# A helical minibinder against a Galdieria ABC transporter domain-containing protein

The starting design was a minibinder of 75 residues that laid its third helix against a mostly helical patch of its target, an ABC transporter domain-containing protein from Galdieria. All structures here were computed, and every effect on binding is a prediction drawn from them, not a measurement.

Target sequence, possibly a single domain: MKGSFYTPLVVHGRALCYSPAQRDLLIDRLHLSLPPGSACIIQGANASGKSTFLRDLLNLGEHVSGWLQRNSGIHYLGENDKDSFRQDLTLYGCLKLFCRKAGMPYQEVSWALRAVNLIHVHDQKYSLLSQGQRKRASLARLLVVPRALWLLDEPTLALDTNSLTILEQIIHFHRMQGGCVVAATHTHIDIPDSTRIRLGDLDTL

Starting binder: MDEDYDDDFDEYYDRFSEEFKEELLAAKGKLTAEELFDLMMERAREFLEDLGIDDEDIAYRFAKRLFFLIITLKR

Here is the predicted structure of the unmutated complex.
Amino acid sequence: MKGSFYTPLVVHGRALCYSPAQRDLLIDRLHLSLPPGSACIIQGANASGKSTFLRDLLNLGEHVSGWLQRNSGIHYLGENDKDSFRQDLTLYGCLKLFCRKAGMPYQEVSWALRAVNLIHVHDQKYSLLSQGQRKRASLARLLVVPRALWLLDEPTLALDTNSLTILEQIIHFHRMQGGCVVAATHTHIDIPDSTRIRLGDLDTL
Amino acid sequence: MDEDYDDDFDEYYDRFSEEFKEELLAAKGKLTAEELFDLMMERAREFLEDLGIDDEDIAYRFAKRLFFLIITLKR
């Protein structure tokens, strides 16, 4: 029974209609299917509703209607992910806390920190990390608690070249285990074999 | 390291990695990702069985760590 931490996740959105509160319909009758290992890139200008769409996928919010079926086990990584980290704990302590809250063993925390090149600051308070280090700490959070679907909101923002490589590597690693990714971005990210959805084009028909 | 850490795990993983890294790296260009991960699981189970360990979670952790190392190497 326990040969893998990842059960392949299939997200079925059928006839999805996306309309932010008090705004025109941005997406009408979107059909979204995410077989195991698949990636979807949501594109559009910053005001196009990308973040709202991701949060609605997460919560089946009032802005998404139609039939949406997804397994539990979702990571959401957004602009405010730093607010999920305790400012008074060390980086290592924060990641241990994420594991404890999820009922997961914490033996993989050191490996995750090595994977994002943060092992050398494991004992520093989170509040003392640089912006780039905090972004990579968020990537480590994705690794320490296994979840089959990742919703990544502007994951490349403020990443240097080395950190972008780390992001691409962990996305590749996740997908190779059957995990799925939905990334919202206005910039280029190298995710092979991805489906692309552009918000805003529906408005200009 | 100030965590409650299993030193035997790290020692066994290092031996596992050193023993199988070259075989798995050579297989990387010849196998799909799923085939490569399945091979890593098979090798981890064999390695642990020789140590008297029948624990699928430990085998998965070995395979996962080596898989990550192999797929992040440049070539």
């Amino acid at each position: 029974m326990k040969g893998s931490f990842y059960t392949p996740l299939v997200v079925h959105g059928r006839a999805l209609c996306y309309s932010p509160a008090q705004r025109d319909l941005l997406i009408d009758r979107l059909h979204l299917s995410l077989p195991p290992g698949s990636a979807c890139i949501i594109q559009g200008a910053n005001a196009s509703g990308k973040s709202t769409f991701l949060r609605d996928l997460l919560n089946l919010g009032e802005h998404v209607s139609g039939w949406l079926q997804r397994n539990s086990g979702i990571h959401y990584l957004g602009e405010n992910d730093k607010d999920s980290f305790r400012q008074d704990l060390t980086l290592y302590g924060c990641l241990k806390l994420f594991c404890r809250k999820a009922g997961m063993p914490y033996q993989e925390v050191s490996w995750a920190l090595r994977a994002v090149n943060l092992i050398h600051v494991h004992d520093q308070k989170y509040s003392l990390l640089s912006q780039g280090q905090r972004k990579r700490a968020s990537l480590a959070r994705l690794l320490v608690v296994p979840r089959a679907l990742w919703l990544l909101d502007e994951p490349t923002l403020a990443l240097d070249t080395n950190s972008l490589t780390i992001l691409e590597q962990i996305i590749h690693f996740h997908r190779m285990q059957g995990g799925c990714v939905v990334a919202a971005t206005h910039t280029h990210i190298d995710i092979p074999d991805s489906t692309r959805i552009r918000l805003g084009d529906l408005d200009t028909l | 390291m100030d965590e409650d850490y299993d030193d035997d795990f790290d020692e066994y993983y290092d031996r596992f990695s050193e023993e199988f890294k070259e075989e798995l790296l050579a297989a990387k260009g010849k196998l799909t990702a799923e085939e490569l991960f399945d091979l890593m699981m098979e090798r981890a189970r064999e390695f642990l069985e020789d140590l008297g360990i029948d624990d699928e979670d430990i085998a998965y952790r070995f395979a996962k760590r080596l898989f990550f190392l192999i797929i992040t190497l440049k070539r």

On helix 3, binder Phe67, Phe68 and Ile71 gathered around target Phe173, with Phe68 also reaching Trp111, Ala115 and Ile170. Binder Arg61, Lys64 and Arg65 formed salt bridges with target Glu108. Each mutant below was compared with the parent sequence, meaning the best design up to that point.

## The N-terminus and the end of helix 3

The first mutant combined Met1 to Leu with Phe67 to Glu. Binder Met1 had grazed target Ser110 and Ile119, while Phe67 had rested on target Phe173. The predicted verdict was destabilizing for binding, and the pair was dropped. No reliable bound arrangement emerged. A carboxylate against an aromatic face was the likelier problem, though neither replacement was tested alone.

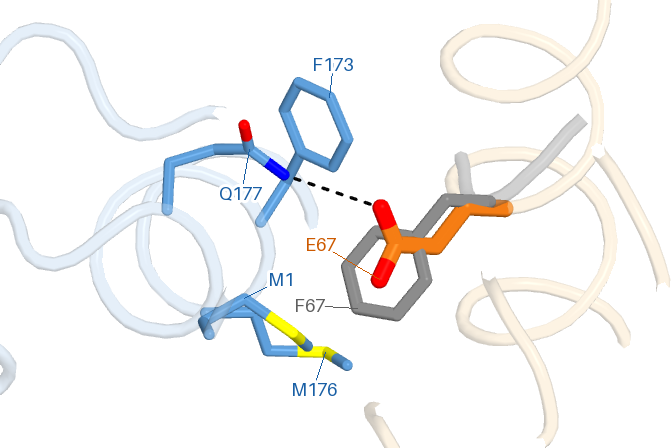
Phe67 to Glu near target Met1, Phe173, Met176 and Gln177, with the old side chain gray, the new one orange and target residues blue. In every panel, a dashed line is a polar contact in that particular model; a bond that most other predictions lack is treated as absent in the text.

Thr72 to Gln replaced a residue that lay against target Gln169. With it, the binder's predicted hold tightened, and Gln72 was kept. The binder shifted, Gln72 hydrogen-bonded to the backbone of target Ala115, and binder Phe37 settled onto target Phe173 and Met176. The longer amide probably reached a partner that threonine could not.

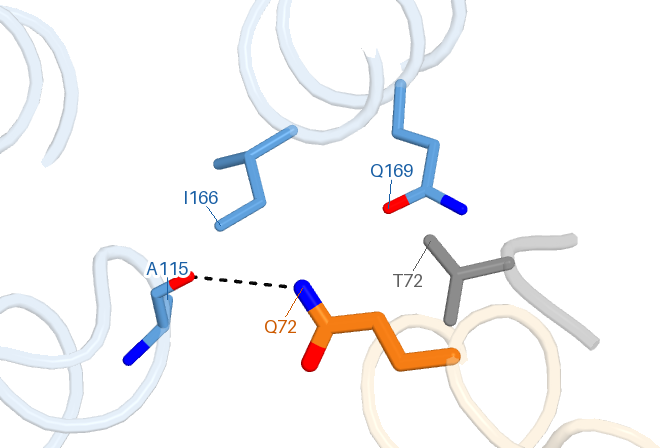
Thr72 to Gln beside target Ala115, Ile166 and Gln169.

## Helices 1 and 2

Phe9 to Tyr added a hydroxyl to a helix 1 ring that leaned on target Gln107. In the parent sequence it seemed strongly unfavorable to predicted binding and was discarded. The binder could no longer be placed with confidence, perhaps because the ring's surroundings could not accommodate a polar tip.

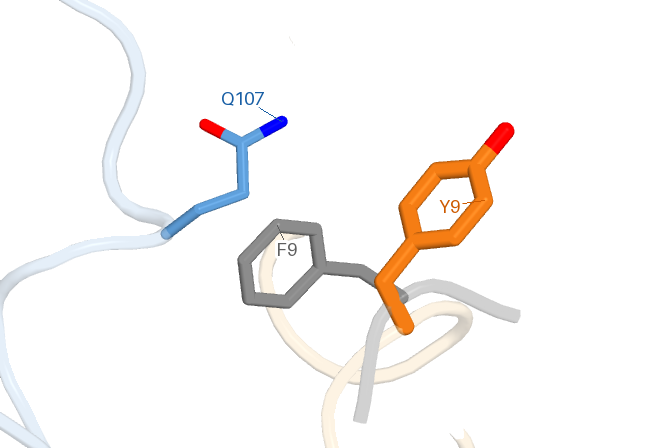
Phe9 to Tyr beside target Gln107.

Met41 to Leu altered a helix 2 residue with no lasting target contact. Predicted affinity was lower than for the parent sequence, so Met41 stayed. Leucine also remained off the target, while binder Tyr60 left target Phe173 and hydrogen-bonded to Gln177. The branched side chain may have disturbed the binder's own packing.

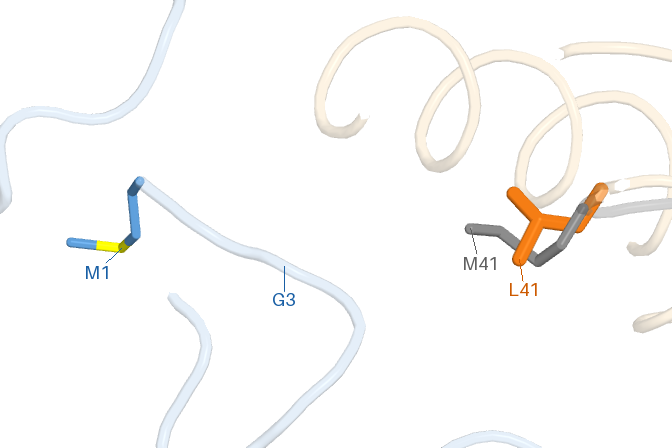
Met41 to Leu near target Met1 and Gly3.

Ala33 to Ser changed a helix 2 residue that only brushed target His172 and Met176. Following this replacement, the binder was predicted to bind more strongly, and Ser33 was carried forward. Serine sat against His172 and hydrogen-bonded to it, suggesting that a small hydroxyl suited the imidazole at the edge of the hydrophobic patch.

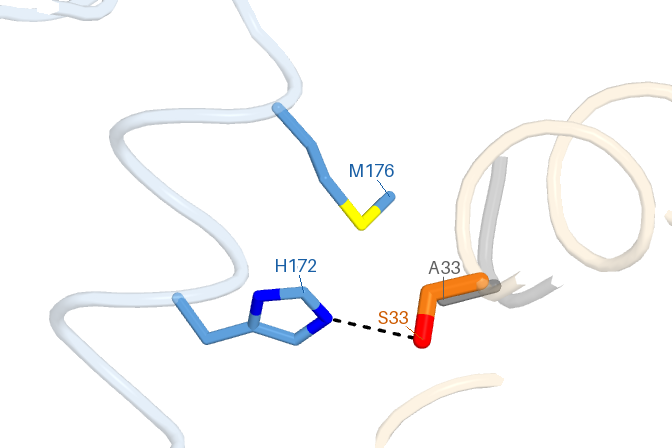
Ala33 to Ser beside target His172 and Met176.

Ser33 to Glu then put a longer, charged side chain at that His172 contact. The computed effect was destabilizing for binding, and serine remained. Glutamate kept both the hydrogen bond and the packing, so the contacts did not explain the loss. Desolvating and ordering a flexible carboxylate may have cost more.

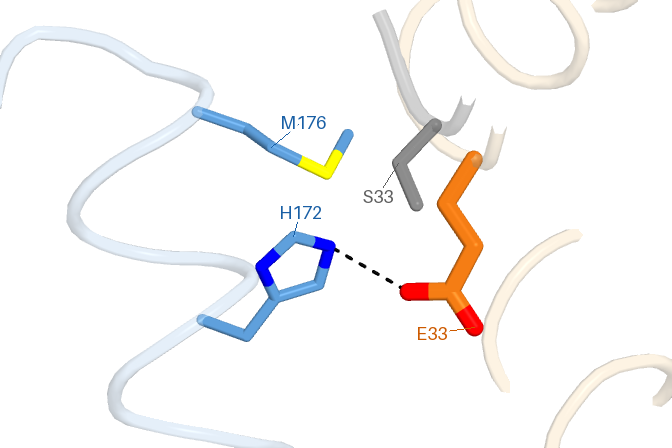
Ser33 to Glu beside target His172 and Met176.

## Helix 3 and the adjoining part of helix 2

Gln72 to Arg revisited a residue that, in the current model of the parent sequence, only skimmed target Gln169. The predicted hold was essentially unchanged, and Gln72 stayed. Arginine hydrogen-bonded to target Gln169 and the backbones of Arg114 and Ala115. Those bonds may merely have repaid the cost of immobilizing a long, charged side chain.

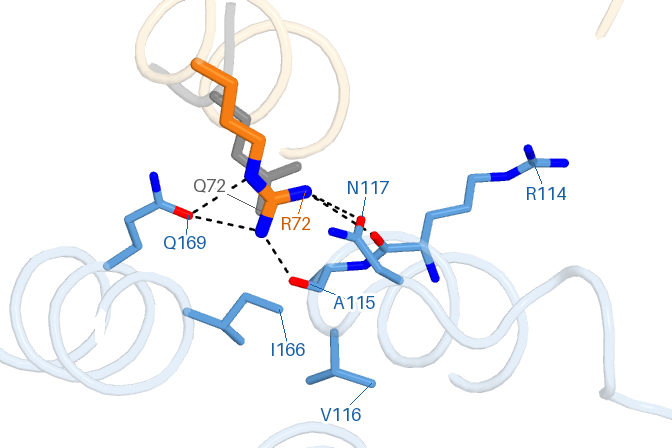
Gln72 to Arg among target Arg114, Ala115, Val116, Asn117, Ile166 and Gln169.

Phe67 to Tyr modified a ring that now lay across target Phe173 and Met176. It appeared favorable to modeled binding and joined the parent sequence. Tyrosine kept both contacts, and among other adjustments binder Phe68 regained target Ala115. The hydroxyl had no evident target partner, so the benefit may have come from a subtle reseating that, unlike glutamate, preserved aromatic packing.

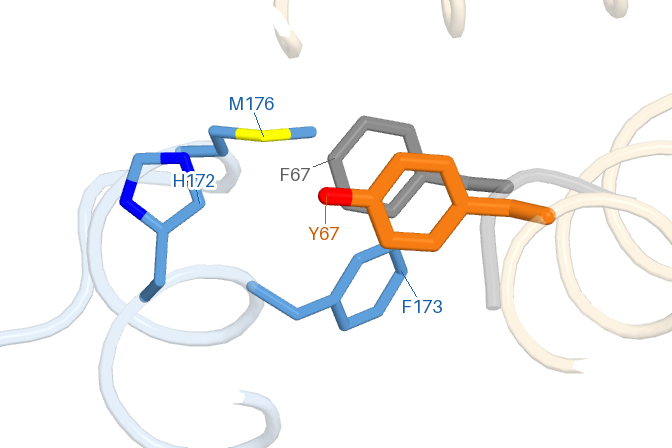
Phe67 to Tyr beside target His172, Phe173 and Met176.

Leu51 to Lys placed a charge at a helix 2 position that did not engage the target. Computed affinity was similar to that of the parent sequence, which was retained. The binder shifted, but lysine found no target partner either, which probably explained the indifference.

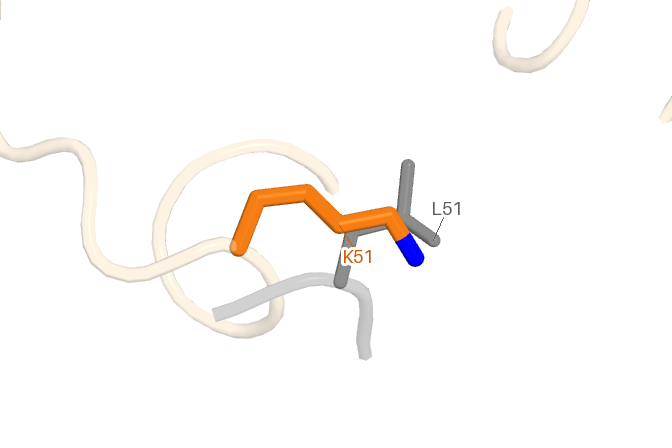
Leu51 to Lys, with no target residue close enough to show.

Tyr60 to Gln came together with Lys64 to Val. Tyr60 had touched and hydrogen-bonded to target Gln177, while Lys64 had paired with target Glu108 and lain along Trp111 and Phe173. Following these replacements, the binder was expected to bind far more weakly, and neither was kept. No dependable complex was obtained. Valine lacks lysine's charge and reach, and glutamine lacks a ring, so either or both could have been responsible.

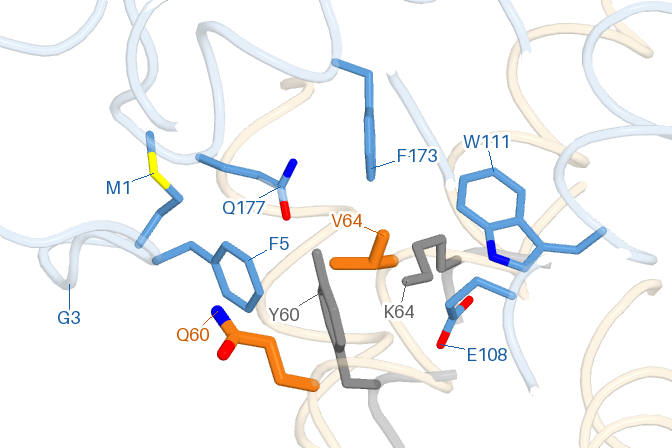
Tyr60 to Gln and Lys64 to Val, with target residues including Phe5, Glu108, Trp111, Phe173 and Gln177.

## Along helices 1 and 2

Glu49 to Ala removed a helix 2 charge that had no regular partner on the target. The predicted verdict was neutral for binding, and Glu49 stayed. Alanine likewise made no steady contact, suggesting that this side chain mattered little to recognition.

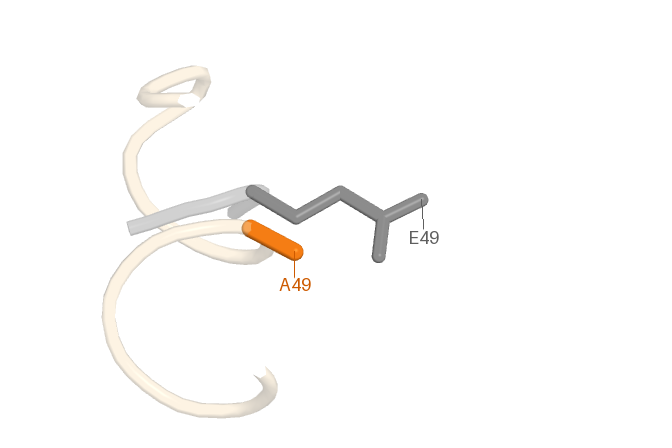
Glu49 to Ala, with no target residue nearby.

Asp7 to Glu and Leu24 to Met changed helix 1 residues that both lacked persistent target contacts. With the pair, the modeled hold tightened, and both were carried forward. Neither new side chain engaged the target, but binder Phe9 and the Asp6 backbone regained target Gln107, and binder Tyr60 returned to target Phe173. Helix 1 may have sat better, although the credit could not be assigned to either replacement.

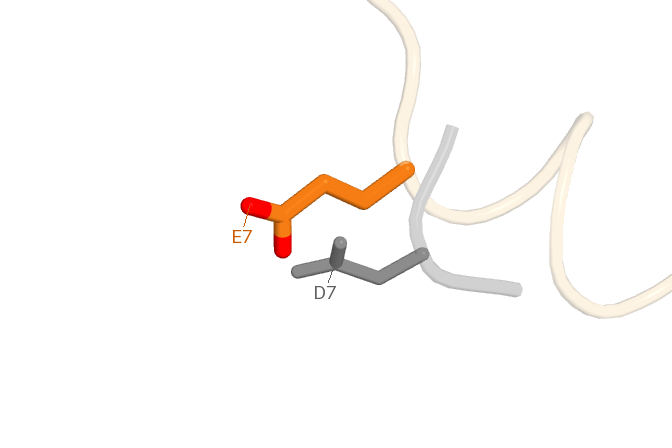
Asp7 to Glu, with no target residue in range.

Glu42 to Lys reversed a helix 2 charge lying outside the interface. In the parent sequence it seemed inconsequential for predicted binding and was not adopted. Lysine gained no stable contact and was presumably too distant for its charge to matter.

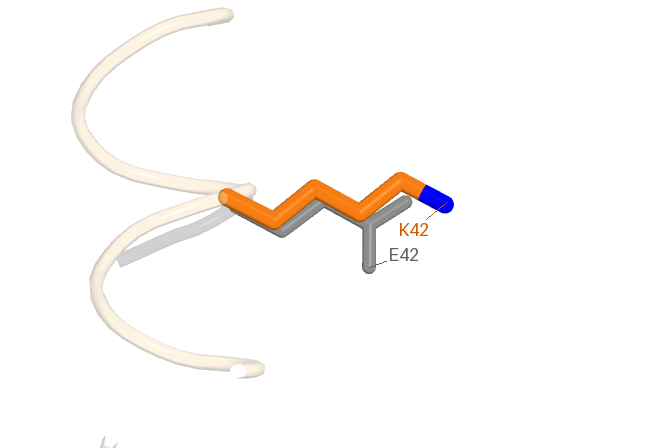
Glu42 to Lys, with no target residue near enough to draw.

Phe9 to Tyr was tried again in the newer parent sequence, where the ring once more rested on target Gln107. Predicted affinity was lower, and Phe9 stayed. This time a complex was obtained, in which both Tyr9 and the binder's Asp6 backbone had let go of Gln107. The penalty was milder than before, but both results suggested that the hydroxyl unsettled this end of helix 1.

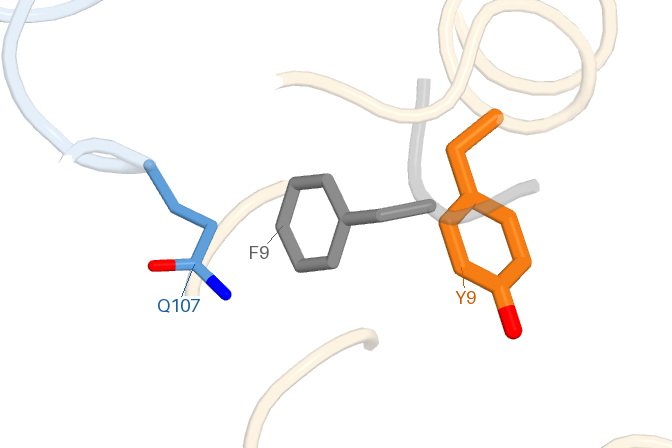
Phe9 to Tyr with target Gln107.

Phe20 to Tyr, on helix 1, was paired with Glu42 to Lys; neither original residue consistently met the target. Afterward the binder was predicted to bind about as strongly as before, and the parent sequence stood. The new residues also stayed clear of the interface, so an added hydroxyl was apparently tolerable here.

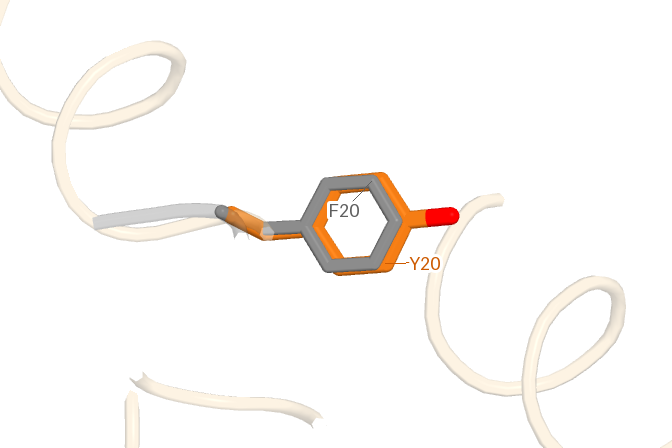
Phe20 to Tyr, with no target residue close by.

Phe47 to Leu shrank a helix 2 residue that had no sustained target contact. The modeled effect was destabilizing for binding, and Phe47 was retained. Leucine stayed off the target too, yet binder Asp6 and Phe9 lost target Gln107, and binder Tyr60 left target Phe173. The ring probably helped brace the helices against one another.

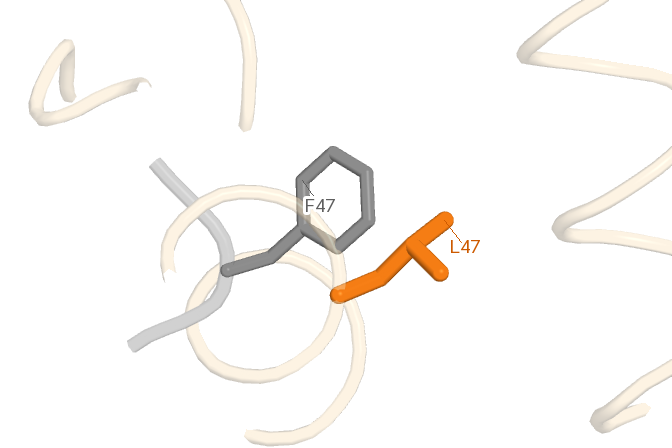
Phe47 to Leu, with no target residue within drawing distance.

Phe37 to Ile replaced the helix 2 ring spanning target Phe173, Met176 and Gln177. With isoleucine, the predicted hold loosened greatly, and the mutant was set aside. Ile37 still met Phe173 and Met176 but missed Gln177, while binder Asp6, Tyr60 and Arg61 lost target Gln107, Phe173 and Pro105, respectively. A shorter, beta-branched side chain probably could not reproduce the ring's broad, flat surface.

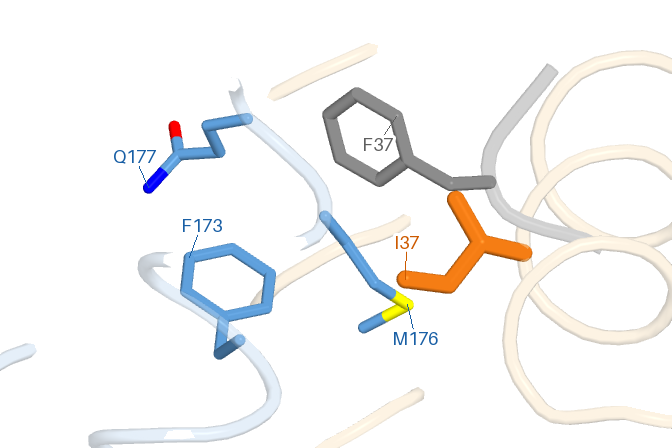
Phe37 to Ile beside target Phe173, Met176 and Gln177.

## The whole interface

Best design overall: MDEDYDEDFDEYYDRFSEEFKEEMLAAKGKLTSEELFDLMMERAREFLEDLGIDDEDIAYRFAKRLYFLIIQLKR

This design carried Asp7 to Glu, Leu24 to Met, Ala33 to Ser, Phe67 to Tyr and Thr72 to Gln. It was predicted to bind far better than the starting design, and its interface was modeled with confidence.

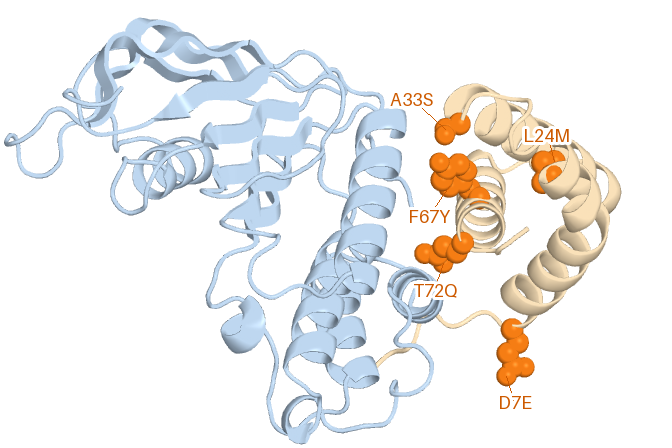
The final complex, with the target pale blue, the binder pale orange and the side chains that differ from the start as orange spheres.

The predictions favored an aromatic cluster of binder Phe37, Tyr60, Tyr67 and Phe68 around target Phe173, extending to Trp111 and Met176. Beside it, long basic side chains at binder positions 61, 64 and 65 met target Glu108, although none was tested alone, nor were Tyr60 and Phe68. At the rim, neutral hydrogen-bonding groups sufficed: Ser33 for target His172, and Gln72 for target Gln169 and the Ala115 backbone. Target Gln107 was better served by phenylalanine than by tyrosine at binder position 9.

The models argued against glutamate at binder position 33 and probably 67, against trading the Phe37 ring for isoleucine, and against shortening Tyr60 and Lys64 together. They also favored leaving Met41 and Phe47 in place as likely supports for the fold, whereas charge changes at 42, 49 and 51 offered no predicted gain.